# Mutations in a nanobody directed at a DUF5615 domain-containing protein

An arginine on a helix, set among valine, leucine and phenylalanine side chains, was the most distinctive residue of the site. The target was a DUF5615 domain-containing protein from a Chloroflexota bacterium, and the binder was a 112-residue nanobody. All structures and binding outcomes described here were computed predictions, not measurements.

Target sequence: MSQPKIRFYLDENMDPKISEQLRRRGLDALSARDVGLLNVADGVQLRFAAAHGRVLCSKDSDFADPANWVVKHDGIAYFPDRSVSIGYAINALLELYRKETAENLKNSLRYL

Starting nanobody: EVQLVESGGGLVQAGGSLRLSCVASGISSLSASFAWYRQPPGNERDWVATITPAGTASADSVKGRFTVSRDNAKNTLYLQMNSLEPEDTATYYCWDIDSDIWGQGTLVTVSS

The predicted pose of the binder on its target:
Amino acid sequence: MSQPKIRFYLDENMDPKISEQLRRRGLDALSARDVGLLNVADGVQLRFAAAHGRVLCSKDSDFADPANWVVKHDGIAYFPDRSVSIGYAINALLELYRKETAENLKNSLRYL
Amino acid sequence: EVQLVESGGGLVQAGGSLRLSCVASGISSLSASFAWYRQPPGNERDWVATITPAGTASADSVKGRFTVSRDNAKNTLYLQMNSLEPEDTATYYCWDIDSDIWGQGTLVTVSS
Repeated sequence: MSQPKIRFYLDENMDPKISEQLRRRGLDALSARDVGLLNVADGVQLRFAAAHGRVLCSKDSDFADPANWVVKHDGIAYFPDRSVSIGYAINALLELYRKETAENLKNSLRYL
Repeated sequence: EVQLVESGGGLVQAGGSLRLSCVASGISSLSASFAWYRQPPGNERDWVATITPAGTASADSVKGRFTVSRDNAKNTLYLQMNSLEPEDTATYYCWDIDSDIWGQGTLVTVSS
């Protein structure tokens, strides 16, 4: 049985070019803009990511507090520096993809 | 308690149309964020369309053929499905993302 690859879901505070660039590199990435979930509650974002089996990528510090995890999820990739470049974010997510399994990320937080 | 009941599924020939309904009960008004998903036989649930007060979005595979809408007076969500293809065969679910409530589904079968 093959190991499932990490799939990404980018919160609305992440530049949609990041998801586009990940897709061009063959990774499975969606953004909140792609699925029409703009200006929605943080709980909606996490629920959507979890329903798709996707790691939630966000700059929102509320996701870094497990008290706010409204559902079991497939991982949170949190960017504490809101001013990170698109290039930095792409490289951080590519490294996460290479070094982690989807299983290891379940219900886990990673600072990027 | 909130319940979602899908209806309108059935057998239809390729090229045909169906309108699915999702009636929400146990509430006085619909939540802000809803989605339609589908589960083809032997496969995982897959996102079809999302509706929020800010608008709608649809998966590329159904864009131009499926339209999501809501009637707040009737607490009902709709999925208008046109130009149906055999690949659209699935059980269709509505999902209240804000409250994390799923309907039980309605089966759509598209024959060639």

Residues were numbered sequentially along each chain, without an antibody numbering scheme, and mutated positions always belonged to the binder. At the start, the binder's CDR3 loop lay against target V44, R47, F48 and A51, CDR1 touched target V44, and CDR2 met target V35 and L37. Binder framework residues Y37 and W47 both contacted target H52. Each design was made from, and compared with, the best one so far, called the reference.

Design 1. CDR3 received D to F at position 98 and D to Q at position 100. The backbone of D98 had hydrogen-bonded to target R47, and D100 had rested against the same arginine. The change was predicted to hurt binding severely. No reliable pose emerged, but removing negative charges beside a positive side chain was a plausible cause.

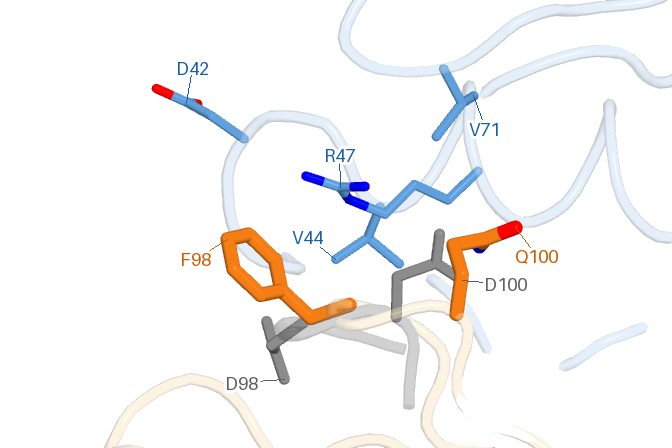
D to F at position 98 and D to Q at position 100 near target V44 and R47, with old side chains gray, new ones orange and target residues blue. In every panel, a dashed line is a polar contact in that particular model; some don't hold up in repeat predictions, and the text doesn't count them.

Design 2. The mutations were S to L at position 33, T to V at position 50 and T to L at position 52. S33 had touched target V44, T50 had hydrogen-bonded to the target V35 backbone and contacted L37, and T52 had grazed target G36, L37 and V40. The variant was dropped, with far worse predicted binding. It could not be placed confidently; valine's lack of a hydroxyl or crowding by the leucines may have been responsible.

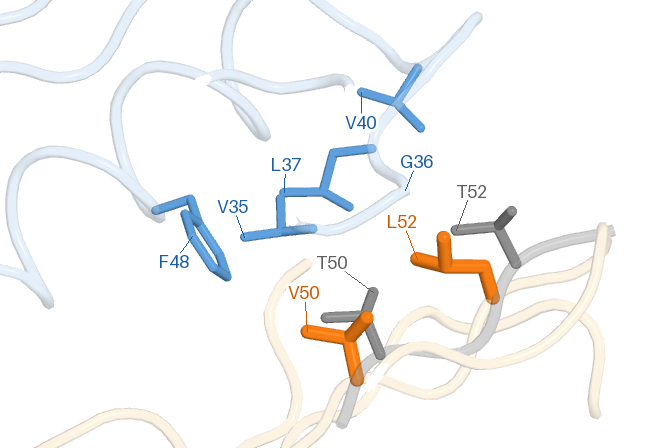
T to V at position 50 and T to L at position 52, with target V35, G36 and L37.

Design 3. This design combined S to G at position 33, T to S at position 50 and I to L at position 97. S33 and I97 had shared target V44, the I97 backbone had bonded to target R47, and T50 had engaged target V35 and L37. With these mutations, the modelled complex weakened greatly. Its geometry was uncertain, although trimming or reshaping these side chains could have loosened the hydrophobic packing.

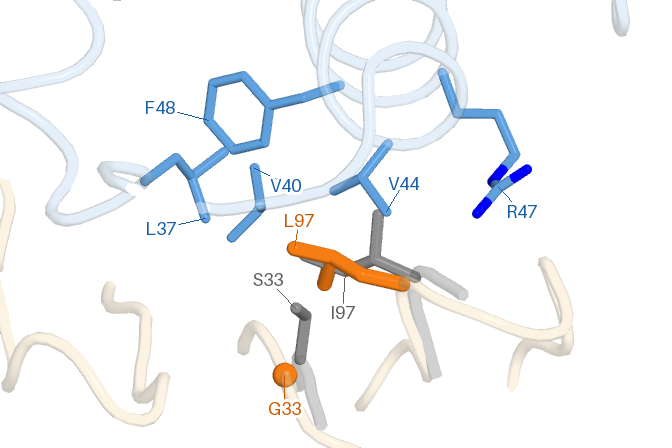
I to L at position 97 and S to G at position 33, with target L37, V44 and R47.

Design 4. S to L at position 29 accompanied T to N at position 50 and A to M at position 57. S29 had made no stable contact, T50 had engaged target V35 and L37, and A57 had touched target V35. The computed verdict was an improved binder, which became the reference. N50 kept the hydrogen bond and packing of threonine, M57 reached target G36 as well as V35, and L29 remained without a stable contact. The longer methionine may have covered more surface, but no mutation could be credited individually.

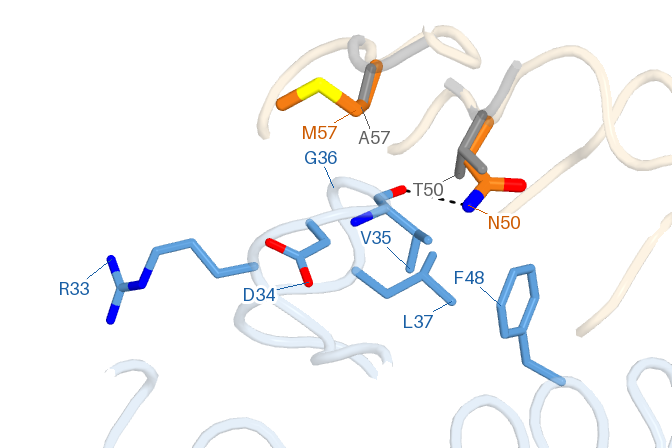
T to N at position 50 and A to M at position 57, with target V35, G36 and L37.

Design 5. The mutations were S to T at position 33, which had touched target V44, and A to K at position 54, which had lacked a steady partner. Predicted binding stayed about level, and the reference was retained. T33 still met target V44, while K54 only brushed target N39, suggesting that neither added much.

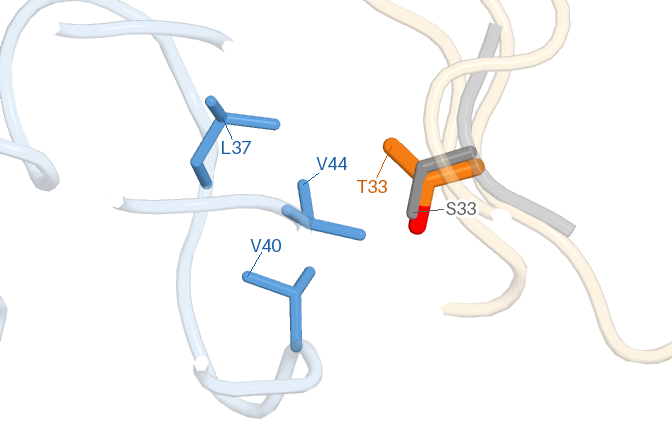
S to T at position 33, with target L37, V40 and V44.

Design 6. This design carried N to L at position 50, T to W at position 52 and D to V at position 100. In the reference, N50 had bonded to the target V35 backbone, T52 had skimmed the adjoining target loop, and D100 had formed a salt bridge with target R47. The change hurt predicted binding badly, leaving no dependable pose. Leucine and valine side chains could not supply those polar interactions, and tryptophan may have been too large.

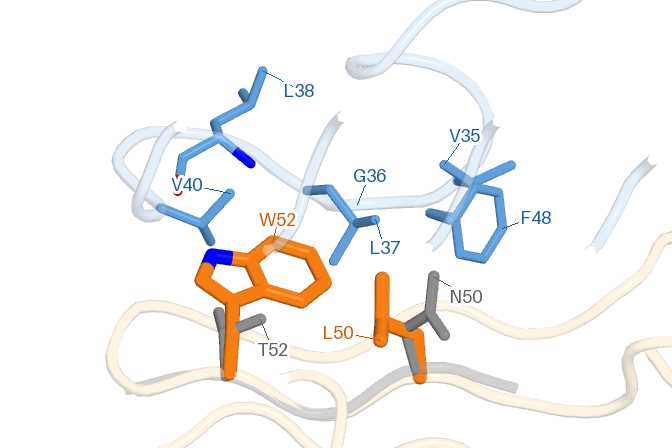
N to L at position 50 and T to W at position 52, laid onto the earlier design's pose, with target V35, G36 and L37.

Design 7. The mutations were S to T at position 33, T to S at position 52 and I to V at position 97. S33 and I97 had contacted target V44, and T52 had grazed target G36, L37 and V40. The variant was expected to bind far worse and was discarded. T33 and V97 still met target V44, the V97 backbone bonded to target R47, and S52 brushed only target G36. These small differences did not explain so large a loss.

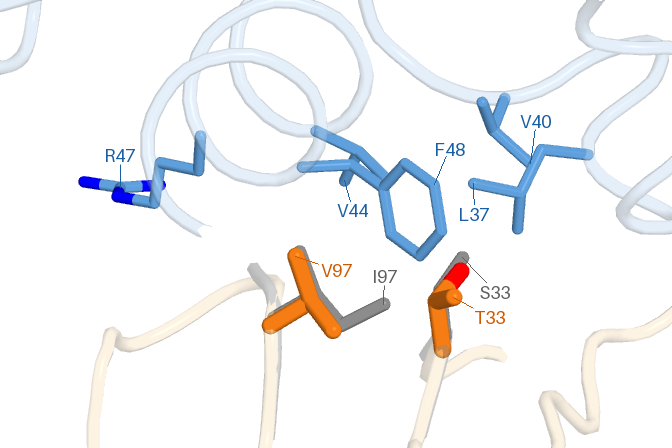
I to V at position 97 and S to T at position 33, with target L37, V44 and R47.

Design 8. T to K at position 52 was paired with I to F at position 97. T52 had lightly touched the target loop around L37, and I97 had rested on target V44. Owing to the pair, the predicted complex weakened sharply. No trustworthy pose was obtained; either larger side chain might have obstructed a close approach.

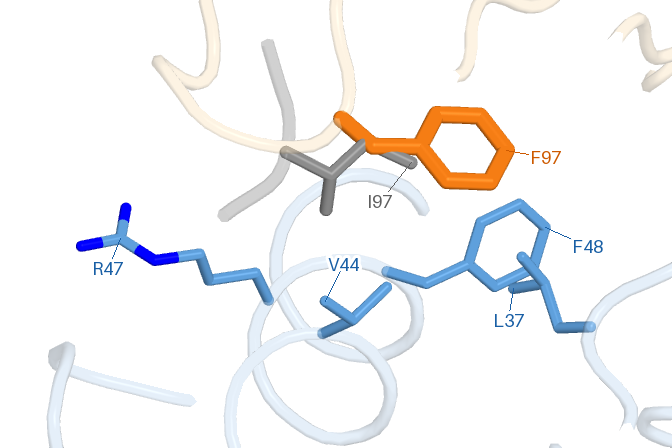
I to F at position 97, with target L37, V44, R47 and F48.

Design 9. T to Y at position 52 and D to E at position 100 replaced residues that had, respectively, skimmed the target loop and formed the salt bridge with target R47. The predicted verdict was a severely impaired binder, with no settled pose. Glutamate preserved the charge, so its extra length or the bulk of tyrosine was the likelier problem.

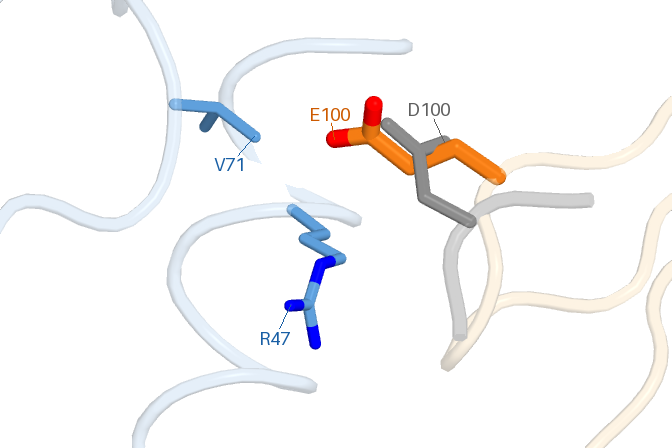
D to E at position 100, with target R47 and V71.

Design 10. The mutations were S to D at position 28, S to A at position 33 and T to A at position 52. S28 had lacked stable contacts, S33 had touched target V44, and T52 had grazed target G36, L37 and V40. Predicted binding went up, and this design became the reference. Both alanines retained those contacts, and D28 gained none. Elsewhere, binder A54 now lay against target L38, while binder M57 lost target G36. Smaller side chains may have let the loops settle differently, although a contribution from D28 could not be excluded.

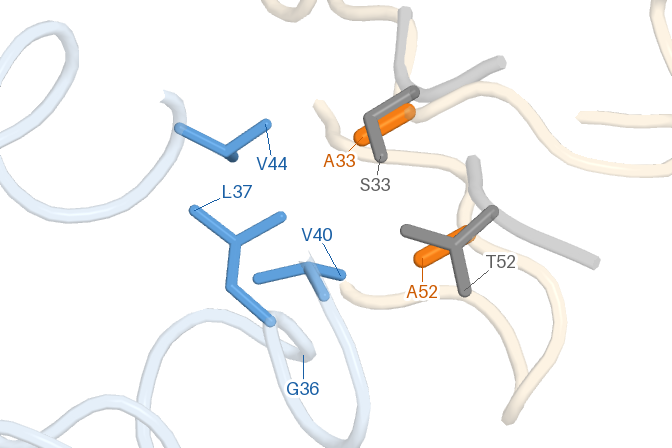
S to A at position 33 and T to A at position 52, with target G36, L37, V40 and V44.

Design 11. This design combined A to Y at position 54, M to I at position 57 and I to D at position 97. A54 had touched target L38, M57 target V35, and I97 target L37, V44 and R47. The change was computed to hurt binding greatly. The pose was unresolved, but placing a carboxylate against leucine and valine was probably costly, even with an arginine nearby.

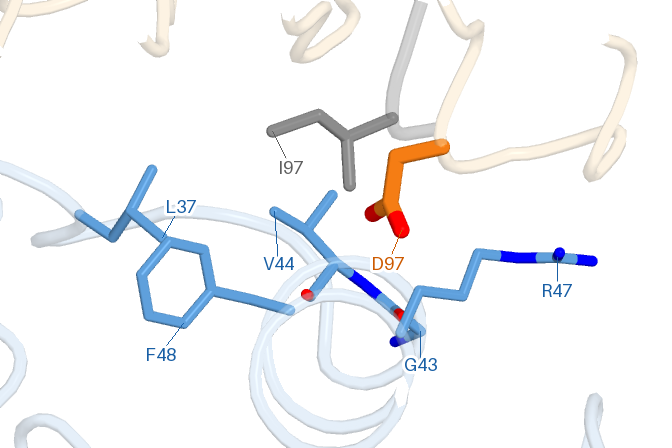
I to D at position 97, with target L37, V44 and R47.

Design 12. The mutations were A to N at position 54, M to Y at position 57 and D to N at position 98. A54 had contacted target L38, M57 target V35, and D98 target V44 and R47. The variant was set aside, as modelled binding was far worse. N54 barely reached target L38, Y57 covered target V35 and G36, and N98 kept its backbone bond to target R47 but lost V44. Looser packing and less negative charge near the arginine may both have contributed.

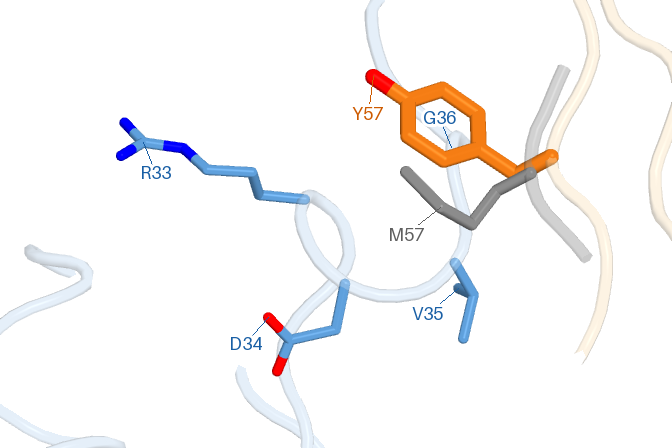
M to Y at position 57, with target R33, D34, V35 and G36.

Design 13. N to L at position 50 accompanied D to Q at position 98. N50 had hydrogen-bonded to the target V35 backbone, and D98 had engaged target V44 and R47. Through these mutations, the computed complex became much weaker. No pose was reliable enough to inspect, but the loss of a hydrogen-bonding side chain or of a negative charge was a reasonable explanation.

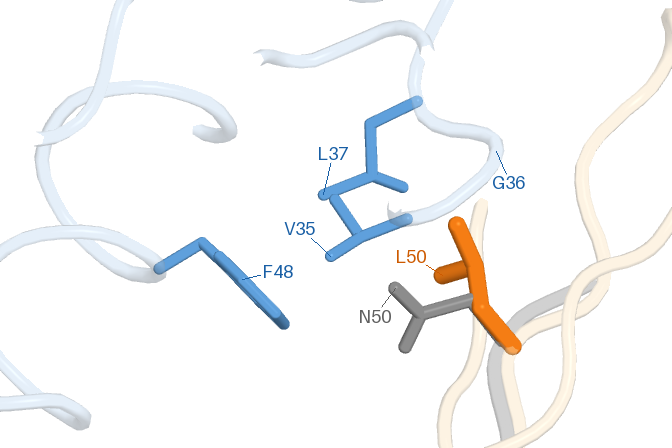
N to L at position 50, laid onto the earlier design's pose, with target V35, L37 and F48.

Design 14. CDR1 received A to E at position 32 and F to L at position 34, neither of which had touched the target consistently. The verdict was an improvement in predicted binding, and both mutations entered the reference. The new residues made no stable target contacts either, so contacts did not explain the gain. An indirect effect on loop shape was possible.

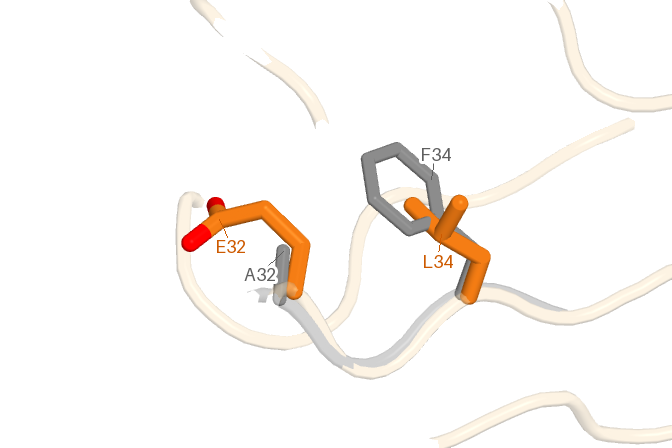
A to E at position 32 and F to L at position 34, with no target residue close enough to be drawn.

Design 15. The mutations were G to L at position 55, I to L at position 97 and D to L at position 100. G55 had grazed target G36, I97 had contacted target L37, V44 and R47, and D100 had paired with that arginine. Predicted binding went down steeply. L55 lay against target G36, L97 against target V44 and F48, and L100 against target R47 and V71. The salt bridge was gone, binder A54 lost target L38, and binder W95 lost target F48. The new hydrophobic contacts apparently failed to offset these losses.

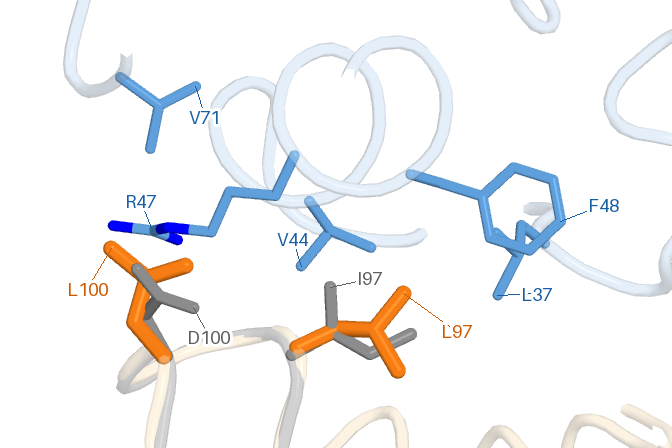
I to L at position 97 and D to L at position 100, with target V44, R47, F48 and V71.

Design 16. N to M at position 50 was combined with D to K at position 98. N50 had engaged target V35 and L37, and D98 target V44 and R47. The change was expected to hurt binding severely, and no credible pose resulted. Methionine could not replace the amide's hydrogen bond, and lysine may have been repelled by the arginine.

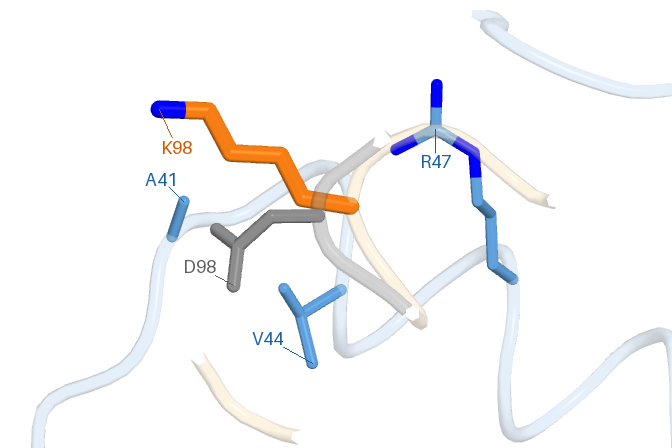
D to K at position 98, laid onto the earlier design's pose, with target A41, V44 and R47.

Design 17. The mutations were A to G at position 54, I to T at position 97 and D to I at position 100. A54 had touched target L38, I97 target L37, V44 and R47, and D100 had supplied the salt bridge. The variant was rejected for far poorer predicted binding. Its placement was uncertain, but reduced hydrophobic surface at positions 54 and 97 and the missing charge were plausible causes.

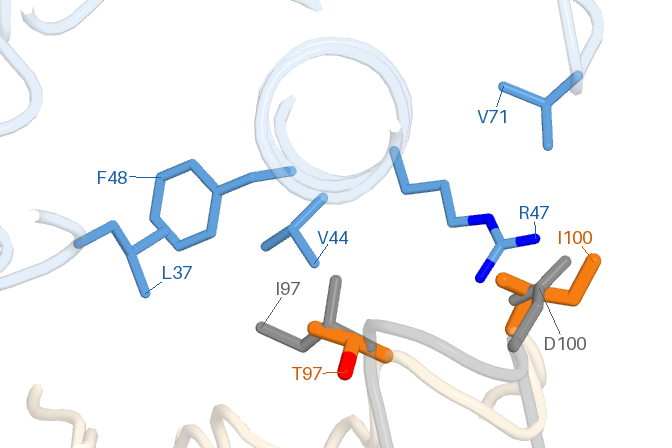
I to T at position 97 and D to I at position 100, with target L37, V44, R47 and V71.

Design 14 was the best overall, with a confidently modelled interface and far better predicted binding than the start. It carried L29, N50 and M57 from design 4, D28, A33 and A52 from design 10, and its own E32 and L34.

Final nanobody: EVQLVESGGGLVQAGGSLRLSCVASGIDLLSEALAWYRQPPGNERDWVANIAPAGTMSADSVKGRFTVSRDNAKNTLYLQMNSLEPEDTATYYCWDIDSDIWGQGTLVTVSS

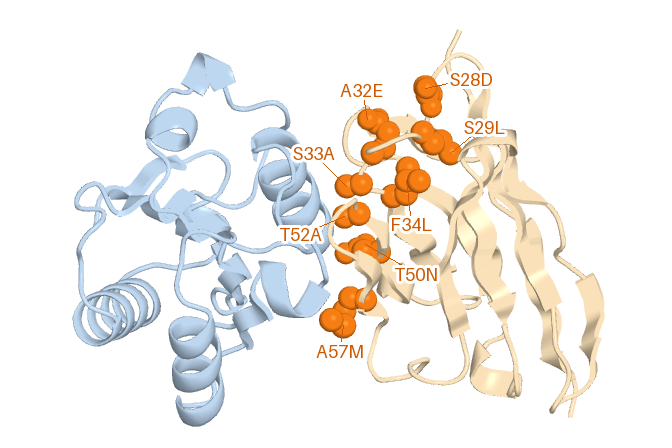
The whole final complex, with the target pale blue, the binder pale orange and side chains that differ from the start as orange spheres.

The predictions favored a binder that met target R47 with an acidic CDR3 and fitted closely over the neighboring hydrophobic surface. Binder D100 supplied the salt bridge, the D98 and I97 backbones hydrogen-bonded to the arginine, and the I97 side chain spanned target L37 and V44. Every design altering one of these binder residues fared far worse, even with conservative replacements, though each also carried other mutations. The binder's aromatic Y37, W47 and W95 covered the area around target F48 and H52 and were never varied.

Along target V35 to L38, the predictions favored a side chain at binder position 50 able to hydrogen-bond to the target backbone, as asparagine and threonine did, together with alanines at positions 52 and 54 and methionine at 57. A small residue at binder position 33 suited target V44, and binder E32 and L34 were favored jointly without stable contacts. The features to avoid, all inferred from combined mutations, were nonpolar side chains at position 50, bulk at 52, a different shape or polarity at 97, and loss of either aspartate beside the target's arginine.